# Mutating an antibody Fv against Gloeobacter acyl carrier protein

The target is acyl carrier protein from Gloeobacter: MAFIDNFDTDSRPAAPSPSAGPTLARLAQWLSEILDQPLVEADLHLPLIYVGIDSLMALEFKTRILKELGVDVPINLLFNLTSCVQLATLVQDALADHAVLEIQ

The starting Fv, with its heavy chain (HC) and light chain (LC) each numbered sequentially: VH: QVQLVQSGAEVKKPGASVKVSCKVSGYTITRYDIHWVRQAPGKGLEWMGGFFPLIGKPIYAQKFQGRVTMTEDTSTDTAYMELSSLRSEDTAVYYCATSYPGGSYPNIFDPWGRGTLVTVSS VL: QSALTQPPSASGSPGQSVTISCTGTSSDVLGYSPVSWYQQHPGKAPKLMIYEDSKRPSGVPDRFSGSKSGNTASLTVSGLQAEDEADYYCSSLDIFRSAIVFGTGTKVTVL

Modelled complex:
């Protein structure tokens, strides 16, 4: 499944990514809870630092992903140019491959 | 419409520094990432780094870490890229570019400046 | 060394199609990040043609199309015209290095 975005507006980014659905939905929910704000689809494509994550929130997010999914995401991926959609793909690959320890 | 106006061509000797400017017109510079991309004669495009206003700091390509400084002056809506310890292989056209507002990812550049030729020769 | 490899050249006759590939040296870039495509005529700045794998900015004709599958992205120029003769670069994000990367470039010739 690919992104499908064919509207011509500067204010509205793309339709959601269906291939990352369950993992993306879980990460987005946890991110929304950590930020204490609702997220729209467009926010999931922005770097996490643009959505408002700080270093303490990044540590909380990392801890939650590890606790709930068993995936240990390096902190630098959470406090950098990585979007929630990109993170979901990385986490899905780690779950399928059991290679989470090698990403560090 | 957003426009990026770059400073003029420069000729430098090895070991010197160069500072290229990129004036943003049509909006306030703090709303957009400003990236610097260079192209040596007959060669491809090379990302040097960018300044990201939302985090208030630059991110540099590893190759240029320690030699490049990217800054902004919000009072003049002007971005700067300074490259030190110049070598002949730094001869290139240096572009500034900004993030396309219709896209969500940082590798989407529109518009671009016209480029600034920097020649490093002894 | 570029993380994204493109063929150095491609050619087609007017009205035909040309497809340019962009392949990551590893899955660390195209496996996680969307691709953009840029067209560059000699002496000019690059122009954004495709973003987020397959989207066209306003003003780019629909004969330019992009796709990505796995570790390979493709740009297809259909209905080839003389003005399509240019250099083409893919670009993506290496999230592990916090770096934007460009492909090696492809010179398209219209025969």
């Amino acid at each position: 499944m690919a992104f499908i975005d064919n509207f011509d507006t500067d204010s509205r980014p793309a339709a959601p990514s269906p291939s990352a659905g369950p993992t993306l939905a879980r990460l987005a929910q946890w991110l929304s809870e950590i930020l204490d704000q609702p997220l729209v689809e467009a926010d999931l494509h922005l770097p996490l630092i643009y959505v408002g994550i700080d270093s303490l929130m990044a540590l909380e997010f990392k801890t939650r992903i590890l606790k709930e999914l068993g995936v240990d995401v390096p902190i630098n991926l959470l406090f950098n140019l990585t979007s929630c959609v990109q993170l979901a793909t990385l986490v899905q690959d780690a779950l399928a491959d059991h290679a989470v320890l090698e990403i560090q | 419409q957003v426009q990026l106006v770059q400073s003029g061509a420069e000729v430098k000797k090895p070991g010197a520094s160069v500072k290229v400017s990129c004036k943003v017109s049509g909006y306030t510079i703090t709303r957009y990432d400003i990236h610097w991309v260079r192209q040596a004669p007959g060669k491809g495009l090379e990302w040097m780094g960018g300044f990201f206003p939302l985090i208030g700091k630059p991110i540099y390509a590893q190759k240029f870490q320690g030699r490049v400084t990217m800054t902004e002056d919000t009072s003049t809506d002007t971005a700067y890229m300074e490259l030190s310890s110049l070598r002949s292989e730094d001869t290139a056209v240096y572009y500034c570019a900004t993030s396309y507002p219709g896209g969500s990812y940082p590798n989407i550049f529109d518009p671009w400046g016209r480029g600034t030729l920097v020649t490093v020769s002894s | 060394q570029s993380a994204l490899t493109q063929p150095p050249s491609a050619s087609g006759s007017p009205g035909q199609s040309v497809t340019i590939s962009c392949t990551g040296t590893s899955s660390d870039v195209l496996g996680y990040s969307p691709v953009s495509w840029y067209q560059q005529h000699p002496g000019k700045a690059p122009k954004l043609m495709i973003y987020e794998d397959s989207k066209r900015p306003s003003g780019v004709p629909d004969r330019f199309s992009g796709s990505k599958s796995g570790n390979t992205a493709s740009l297809t120029v259909s209905g080839l015209q003389a003005e399509d003769e240019a250099d083409y670069y893919c670009s993506s994000l290496d999230i592990f290095r916090s770096a934007i990367v460009f492909g090696t470039g492809t010179k398209v010739t219209v025969l």

The structures and effects on binding described here are a prediction model's best guesses, and none has been measured.

## 1. LC G31D/Y32P

The predicted effect of LC G31D/Y32P is reduced target engagement relative to the starting design, which remains the incumbent. Both positions lie in CDR-L1. LC G31 only grazes target T89, but LC Y32 lies against the helical residues T89 and L90, hydrogen-bonds to D93, and uses its backbone to bond to Q86.

The mutant has no reliable pose, so we can only reason from what is removed. Proline lacks the tyrosine's aromatic ring and hydroxyl, and the aspartate brings negative charge near target D93. Either change could be responsible.

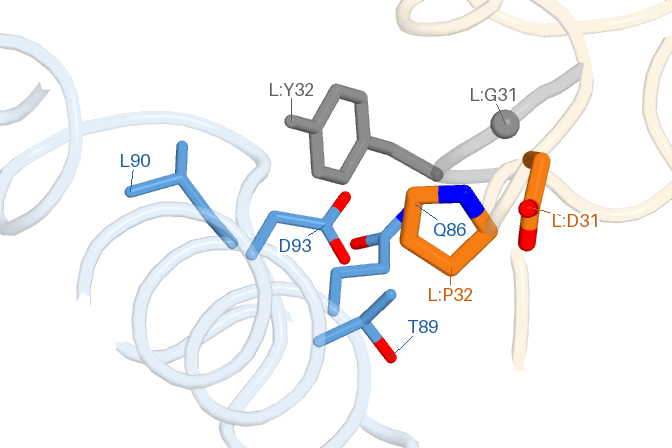
LC G31D/Y32P is laid onto the earlier pose near target Q86, T89, L90 and D93, with old side chains gray, new ones orange and target residues blue. Throughout, dashed lines are the polar contacts of just the one model drawn; the discussion ignores those that don't recur across predictions.

## 2. HC D33L/S104F

If the binder takes on HC D33L/S104F, its engagement with the target is expected to be impaired, so the incumbent stays. HC D33 in CDR-H1 hydrogen-bonds to target Y50, while HC S104 in CDR-H3 rests against target H45. Both small polar side chains become hydrophobic, and the model can no longer place the Fv with confidence. Leucine cannot keep the bond to Y50, and a rigid phenyl ring may fit poorly beside H45.

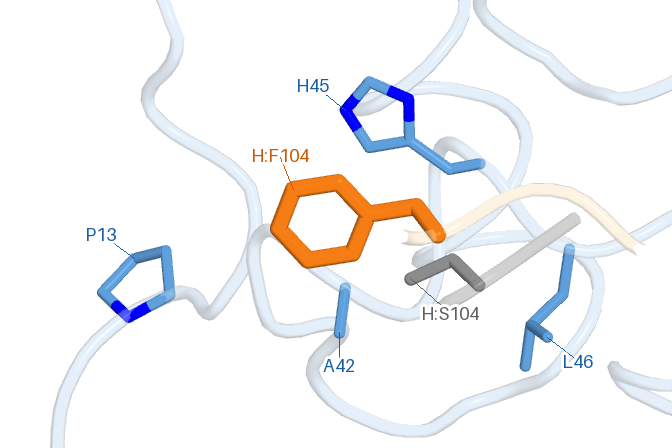
HC S104F is shown with target P13, A42, H45 and L46.

## 3. HC L54S/S104P

The modelled affinity of HC L54S/S104P seems lower than the incumbent's, and the mutant is dropped. HC L54 in CDR-H2 covers target Y50, a hydrophobic contact that serine is too short and polar to reproduce well. Proline at HC 104 restricts the CDR-H3 backbone just where it meets target H45. Again no dependable pose emerges, and we cannot divide the blame.

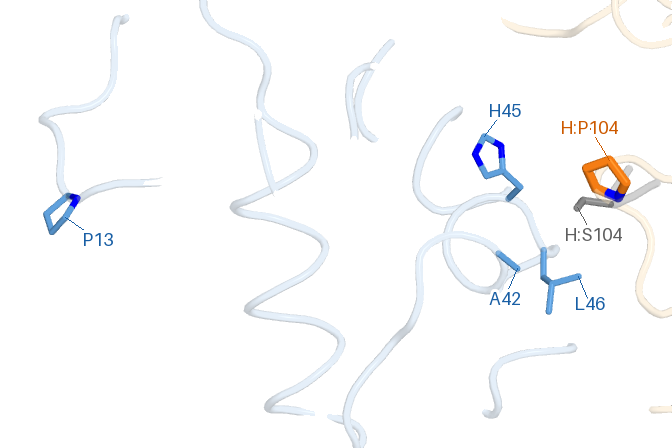
HC S104P is shown with target P13, A42, H45 and L46.

## 4. LC S33I/F96G

LC S33I/F96G is predicted to leave the binder much less able to bind, and neither change is kept. In the incumbent, LC S33 of CDR-L1 hydrogen-bonds to target Q86, and LC F96 of CDR-L3 sits against target L77 and L90. Isoleucine has no hydroxyl to offer Q86, and glycine leaves nothing to cover the leucines. The mutant cannot be placed convincingly, plausibly because it gives up polar and hydrophobic anchoring together.

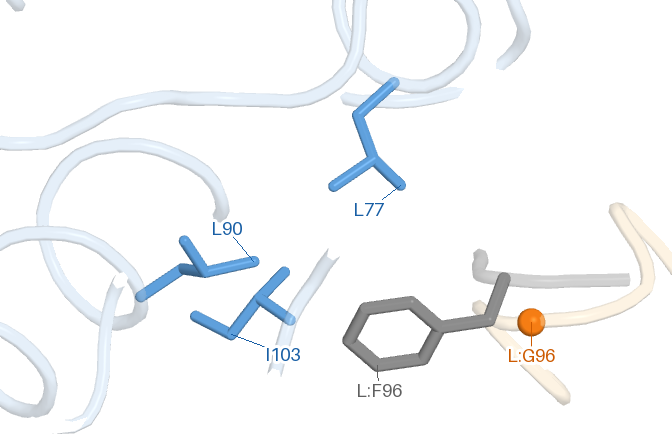
LC F96G is laid onto the earlier pose beside target L77, L90 and I103.

## 5. HC G102N/LC L93I

The model estimates that HC G102N/LC L93I leaves binding about unchanged, so the incumbent holds. HC G102 in CDR-H3 only brushes target D10, and the asparagine finds no consistent partner. LC L93 in CDR-L3 lies against L81 in a target loop, whereas isoleucine, branching closer to the backbone, just skims L81 and Q86.

As the pose shifts, the backbone of LC I95 gains a hydrogen bond to target N80, and that of LC Y32 loses its bond to Q86. The gains and losses may roughly cancel.

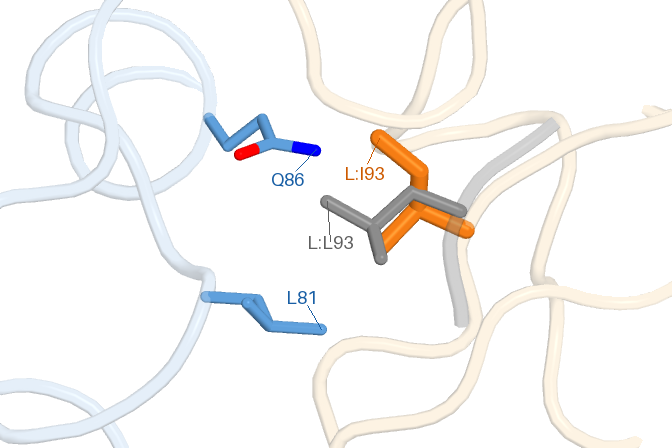
LC L93I is shown with target L81 and Q86.

## 6. HC S104R/LC L93S

In the HC S104R/LC L93S mutant, predicted recognition of the target is intact but no better, and the incumbent is retained. Arginine at HC 104 keeps the contact with target H45 and adds a hydrogen bond to it, so this position can accept a large side chain, at least a flexible polar one. Serine at LC 93 lets go of target L81 and only grazes Q86.

In the shifted pose, HC Y105 stops packing against H45, while the LC I95 backbone again bonds to target N80. Leucine at LC 93 appears dispensable, though the other change may mask a cost.

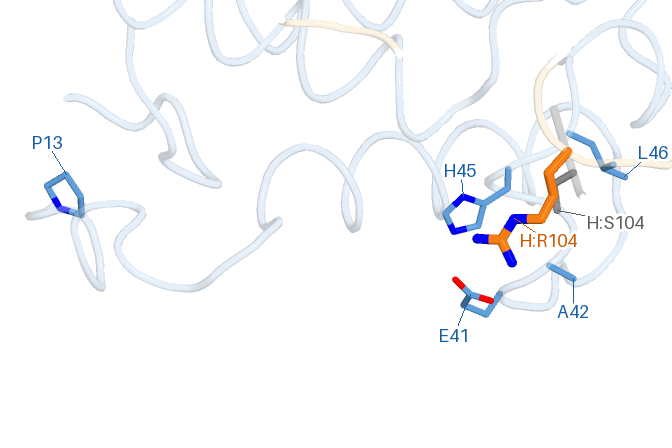
HC S104R is shown with target P13, E41, A42, H45 and L46.

## 7. LC P34L

For LC P34L, computed engagement is reduced relative to the incumbent, and the proline stays. This CDR-L1 residue hardly reaches target Q86, yet replacing it leaves no trustworthy pose. Its direct contact does not explain that. Perhaps the proline shapes the loop so that LC Y32 and LC S33 meet the target helix properly.

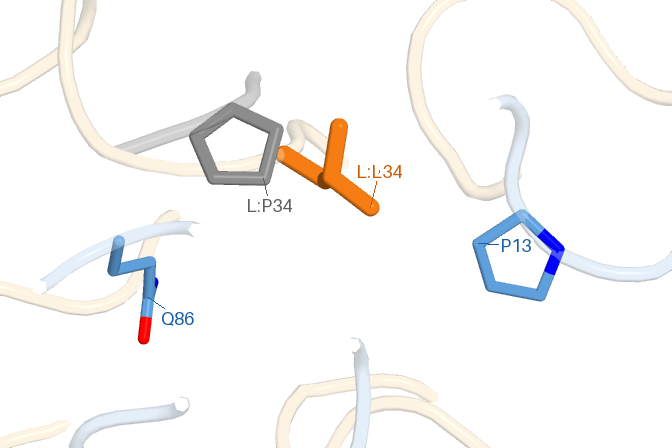
LC P34L is shown with target P13 and Q86.

## 8. LC G31H/S98N

With LC G31H/S98N, engagement is predicted to be enhanced, and this mutant becomes the incumbent. Where glycine merely skimmed target T89, LC H31 lies against T89 and D93 and hydrogen-bonds to D93. Histidine can donate a hydrogen bond to a carboxylate, which aspartate at this position ordinarily could not.

In CDR-L3, LC S98 was bonded to target N80. The longer asparagine fits against N80 and L81 and bonds to the backbone of L81. The pose adjusts, and the LC I95 backbone picks up N80 as well. Both changes add contacts, so neither can claim the gain alone.

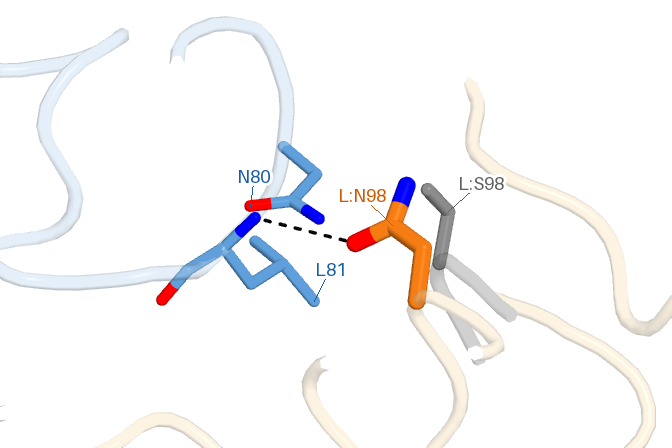
LC S98N is shown with target N80 and L81.

## 9. LC I95T/N98S

LC I95T/N98S appears to have far lower predicted affinity than the incumbent and is discarded. The reversion at LC 98 removes the asparagine that meets target N80 and L81, and the mutant has no settled pose.

Serine there was compatible with a pose in the starting design, which casts suspicion on LC I95T without isolating it. The bond from LC I95 to target N80 uses the backbone, so threonine could in principle keep it. However, the isoleucine originally packed against target L77, T82 and Q86, and a smaller, polar side chain may seat the loop less well.

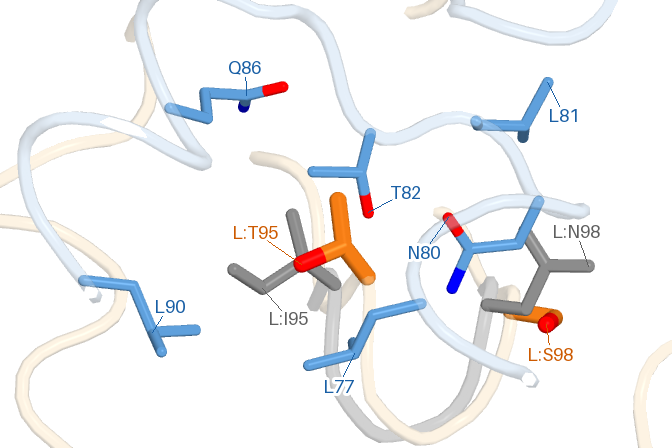
LC I95T/N98S is laid onto the earlier pose near target L77, N80, L81, T82, Q86 and L90.

## 10. HC Y100R/LC L93Y

HC Y100R/LC L93Y is predicted to make the binder much better able to bind, and it takes over as the incumbent. In CDR-H3, HC Y100 only brushed F3 near the target's N terminus, whereas arginine, with its long chain and flat guanidinium, packs against that ring.

In a shifted pose, LC Y93 keeps the leucine's contact with target L81 and adds a hydrogen bond to the L81 backbone. Tyrosine seems well suited to a loop that presents a hydrophobic side chain next to available backbone polar groups, although the gain belongs to the pair.

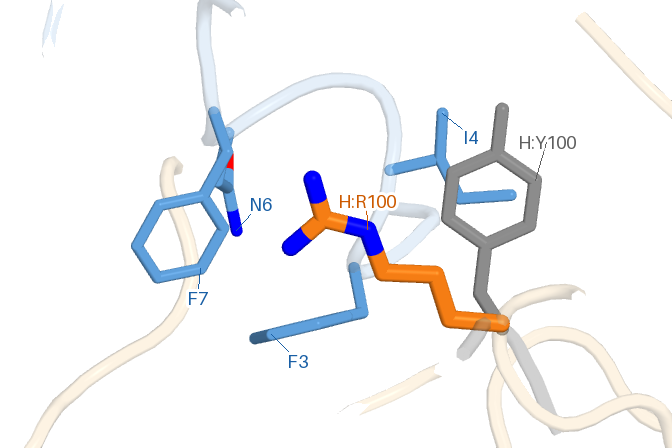
HC Y100R is shown with target F3, I4, N6 and F7.

## 11. HC G103K/I108L

By the model's estimate, HC G103K/I108L makes little difference to binding, and the incumbent stands. Both changes are in CDR-H3. HC G103 skims target L46, P47 and Y50, and lysine grazes only L46. HC I108 rests on target F3, a contact that leucine does not hold.

The Fv resettles, bringing HC P101 against target Y50 and letting HC Y105 pack on P47 and bond to the L81 backbone. Meanwhile LC I95 loses its bond to N80, LC F96 leaves L77, and LC N98 loses its bond to L81. This looks like an even trade of LC contacts for HC ones.

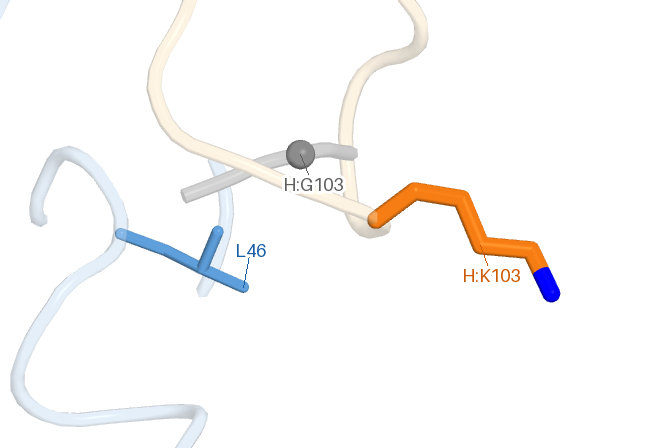
HC G103K is shown with target L46.

## 12. LC Y32T/F96I

In the LC Y32T/F96I mutant, modelled recognition is far poorer, so both aromatic residues are retained. Threonine at LC 32 still meets target T89 and L90 but loses the hydrogen bond to D93. LC F96 spans target L77, L90 and I103, while isoleucine keeps only I103, near the C terminus.

The pose moves and LC I95 gains contact with target T82, apparently too little to compensate. Both replacements seem short of the reach this helical surface requires.

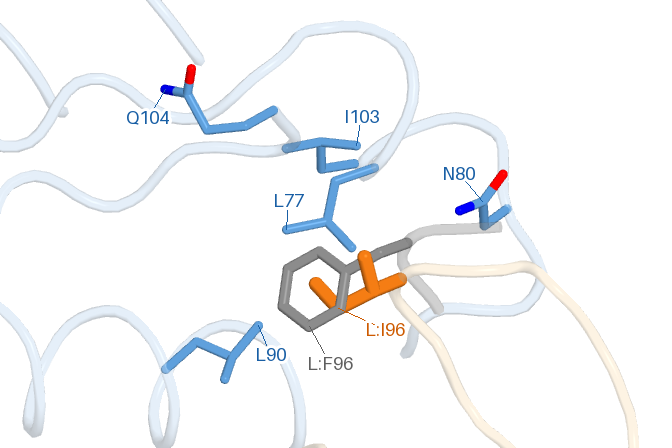
LC F96I is shown with target L77, N80, L90, I103 and Q104.

## 13. LC F96Y

The computed effect of LC F96Y is sharply reduced engagement, and the incumbent is unchanged. The new ring keeps target L90 but loses L77 and I103 as the pose shifts. Because only a hydroxyl is added, the comparison is clean. That group probably crowds the hydrophobic patch or is costly to bury without a partner, so an aromatic ring alone is not enough.

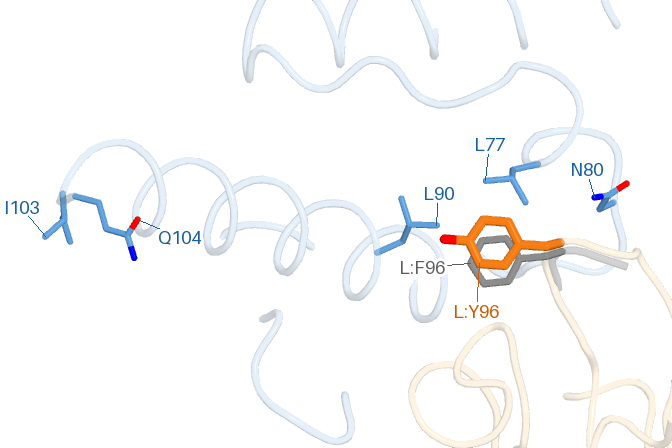
LC F96Y is shown with target L77, N80, L90, I103 and Q104.

## 14. LC Y93L/F96L

If the binder takes on LC Y93L/F96L, predicted engagement is severely impaired, so we keep the incumbent. Leucine at LC 93 still lies against target L81 but cannot bond to its backbone. Leucine at LC 96, like isoleucine, holds target I103 and gives up L77 and L90.

In the altered pose, LC I95 trades target L77 for L90 and loses its bond to N80, while LC Y32 packs against D93. Either change may matter, but hydrophobicity alone seems insufficient to replace these rings.

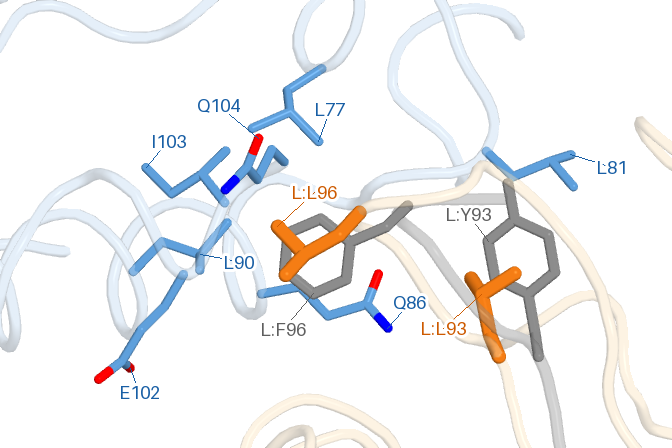
LC Y93L/F96L is shown with target L77, L81, Q86, L90, E102, I103 and Q104.

## 15. HC P101S

HC P101S seems to have higher predicted affinity than the incumbent and replaces it. Neither proline nor serine at this CDR-H3 position touches the target consistently, and the shifted pose even loses the bond from LC N98 to the backbone of target L81. The contacts therefore do not explain the gain. Removing the proline may let the loop relax into a better conformation, but that is conjecture.

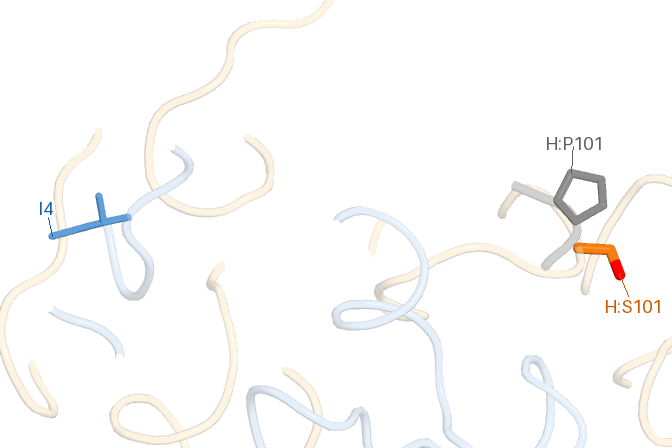
HC P101S is shown with target I4.

## 16. LC Y93H

LC Y93H is expected to leave the binder far less able to bind, and tyrosine stays. Histidine still lies against target L81, but it hydrogen-bonds to Q86 instead of the L81 backbone.

The pose shifts, so that HC D33 bonds to target Y50, HC I108 meets F7 and LC H31 packs against D93. Against this, the bonds from HC S104 to the target H45 backbone, from the LC Y32 backbone to Q86 and from LC N98 to N80 all disappear. This single change supports the idea that, in this background, the tyrosine's reach to the L81 backbone helps position the whole Fv.

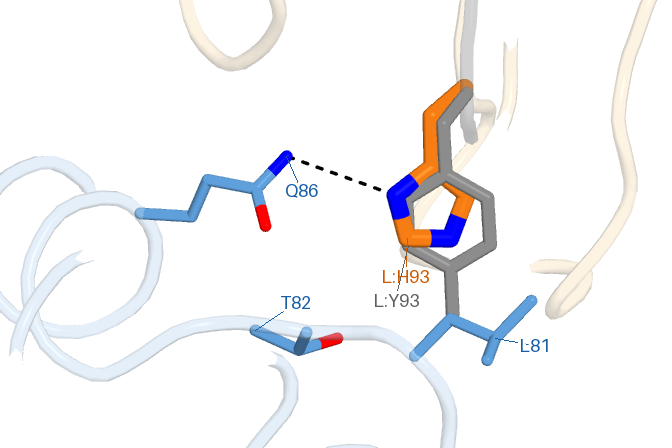
LC Y93H is shown with target L81, T82 and Q86, with the old binder laid onto the new pose.

## 17. HC D33W/LC Y32L

The model estimates that HC D33W/LC Y32L diminishes binding, and the mutant is set aside. HC D33 only grazes target Y50 in the incumbent, whereas tryptophan packs against P47 and Y50 and hydrogen-bonds to Y50. Leucine at LC 32 keeps target T89 and L90 but loses the bonds to D93 and Q86.

As the pose moves, HC Y105 packs against target H45 and Q86 and LC N98 regains the L81 backbone, while HC S104 loses its hold on H45. The missing tyrosine is a plausible culprit, but the tryptophan is not tested alone, and its extra contacts do not establish a benefit.

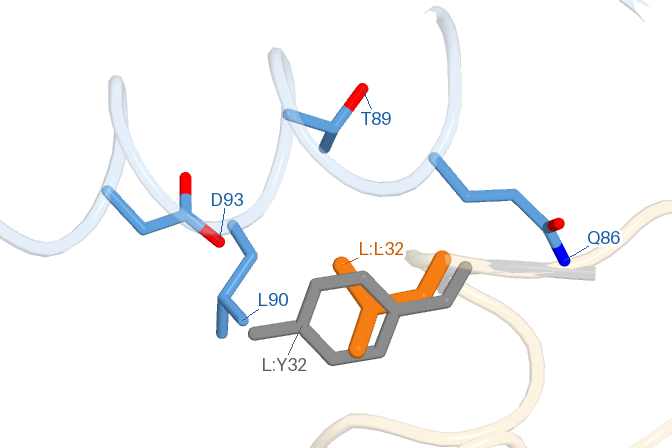
LC Y32L is shown with target Q86, T89, L90 and D93.

## 18. What the predictions favor

The best design overall is the incumbent from mutant 15, carrying HC Y100R/P101S and LC G31H/L93Y/S98N. It has a confidently modelled interface and is predicted to bind far better than the starting Fv.

Its sequence is: VH: QVQLVQSGAEVKKPGASVKVSCKVSGYTITRYDIHWVRQAPGKGLEWMGGFFPLIGKPIYAQKFQGRVTMTEDTSTDTAYMELSSLRSEDTAVYYCATSRSGGSYPNIFDPWGRGTLVTVSS VL: QSALTQPPSASGSPGQSVTISCTGTSSDVLHYSPVSWYQQHPGKAPKLMIYEDSKRPSGVPDRFSGSKSGNTASLTVSGLQAEDEADYYCSSYDIFRNAIVFGTGTKVTVL

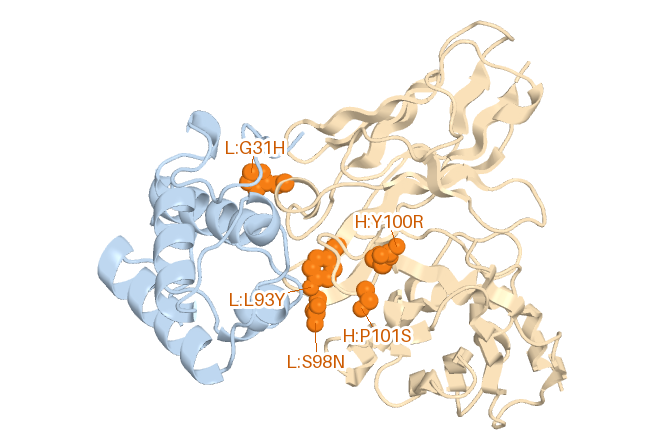
The whole final complex is shown with the target pale blue, the binder pale orange and the side chains that differ from the start as orange spheres.

Along the target helix bearing Q86, T89, L90 and D93, the predictions favor side chains that combine packing with hydrogen bonding. LC H31 and LC Y32 both cover T89 and bond to D93, while LC S33 and the LC Y32 backbone engage Q86. The neighboring leucines favor nonpolar partners, with LC F96 on L90 and LC I95 on L77.

At the target's N80 and L81 loop, the preferred arrangement is LC Y93 reaching the L81 backbone, with LC N98 and the LC I95 backbone bonding to N80. HC F52, HC I59 and HC P106 add hydrophobic cover around L81. Elsewhere, HC L54 and HC I55 meet target Y50 and I49, and the polar HC S104 and HC Y105 bond to target H45. HC R100 and HC S101 are worth keeping, though neither is a firm contact in the final model.

The clearest changes to avoid are those tested alone: LC F96Y, LC Y93H and LC P34L. The predictions also discourage smaller side chains at LC 32, LC 95 and LC 96, though that evidence comes from paired changes.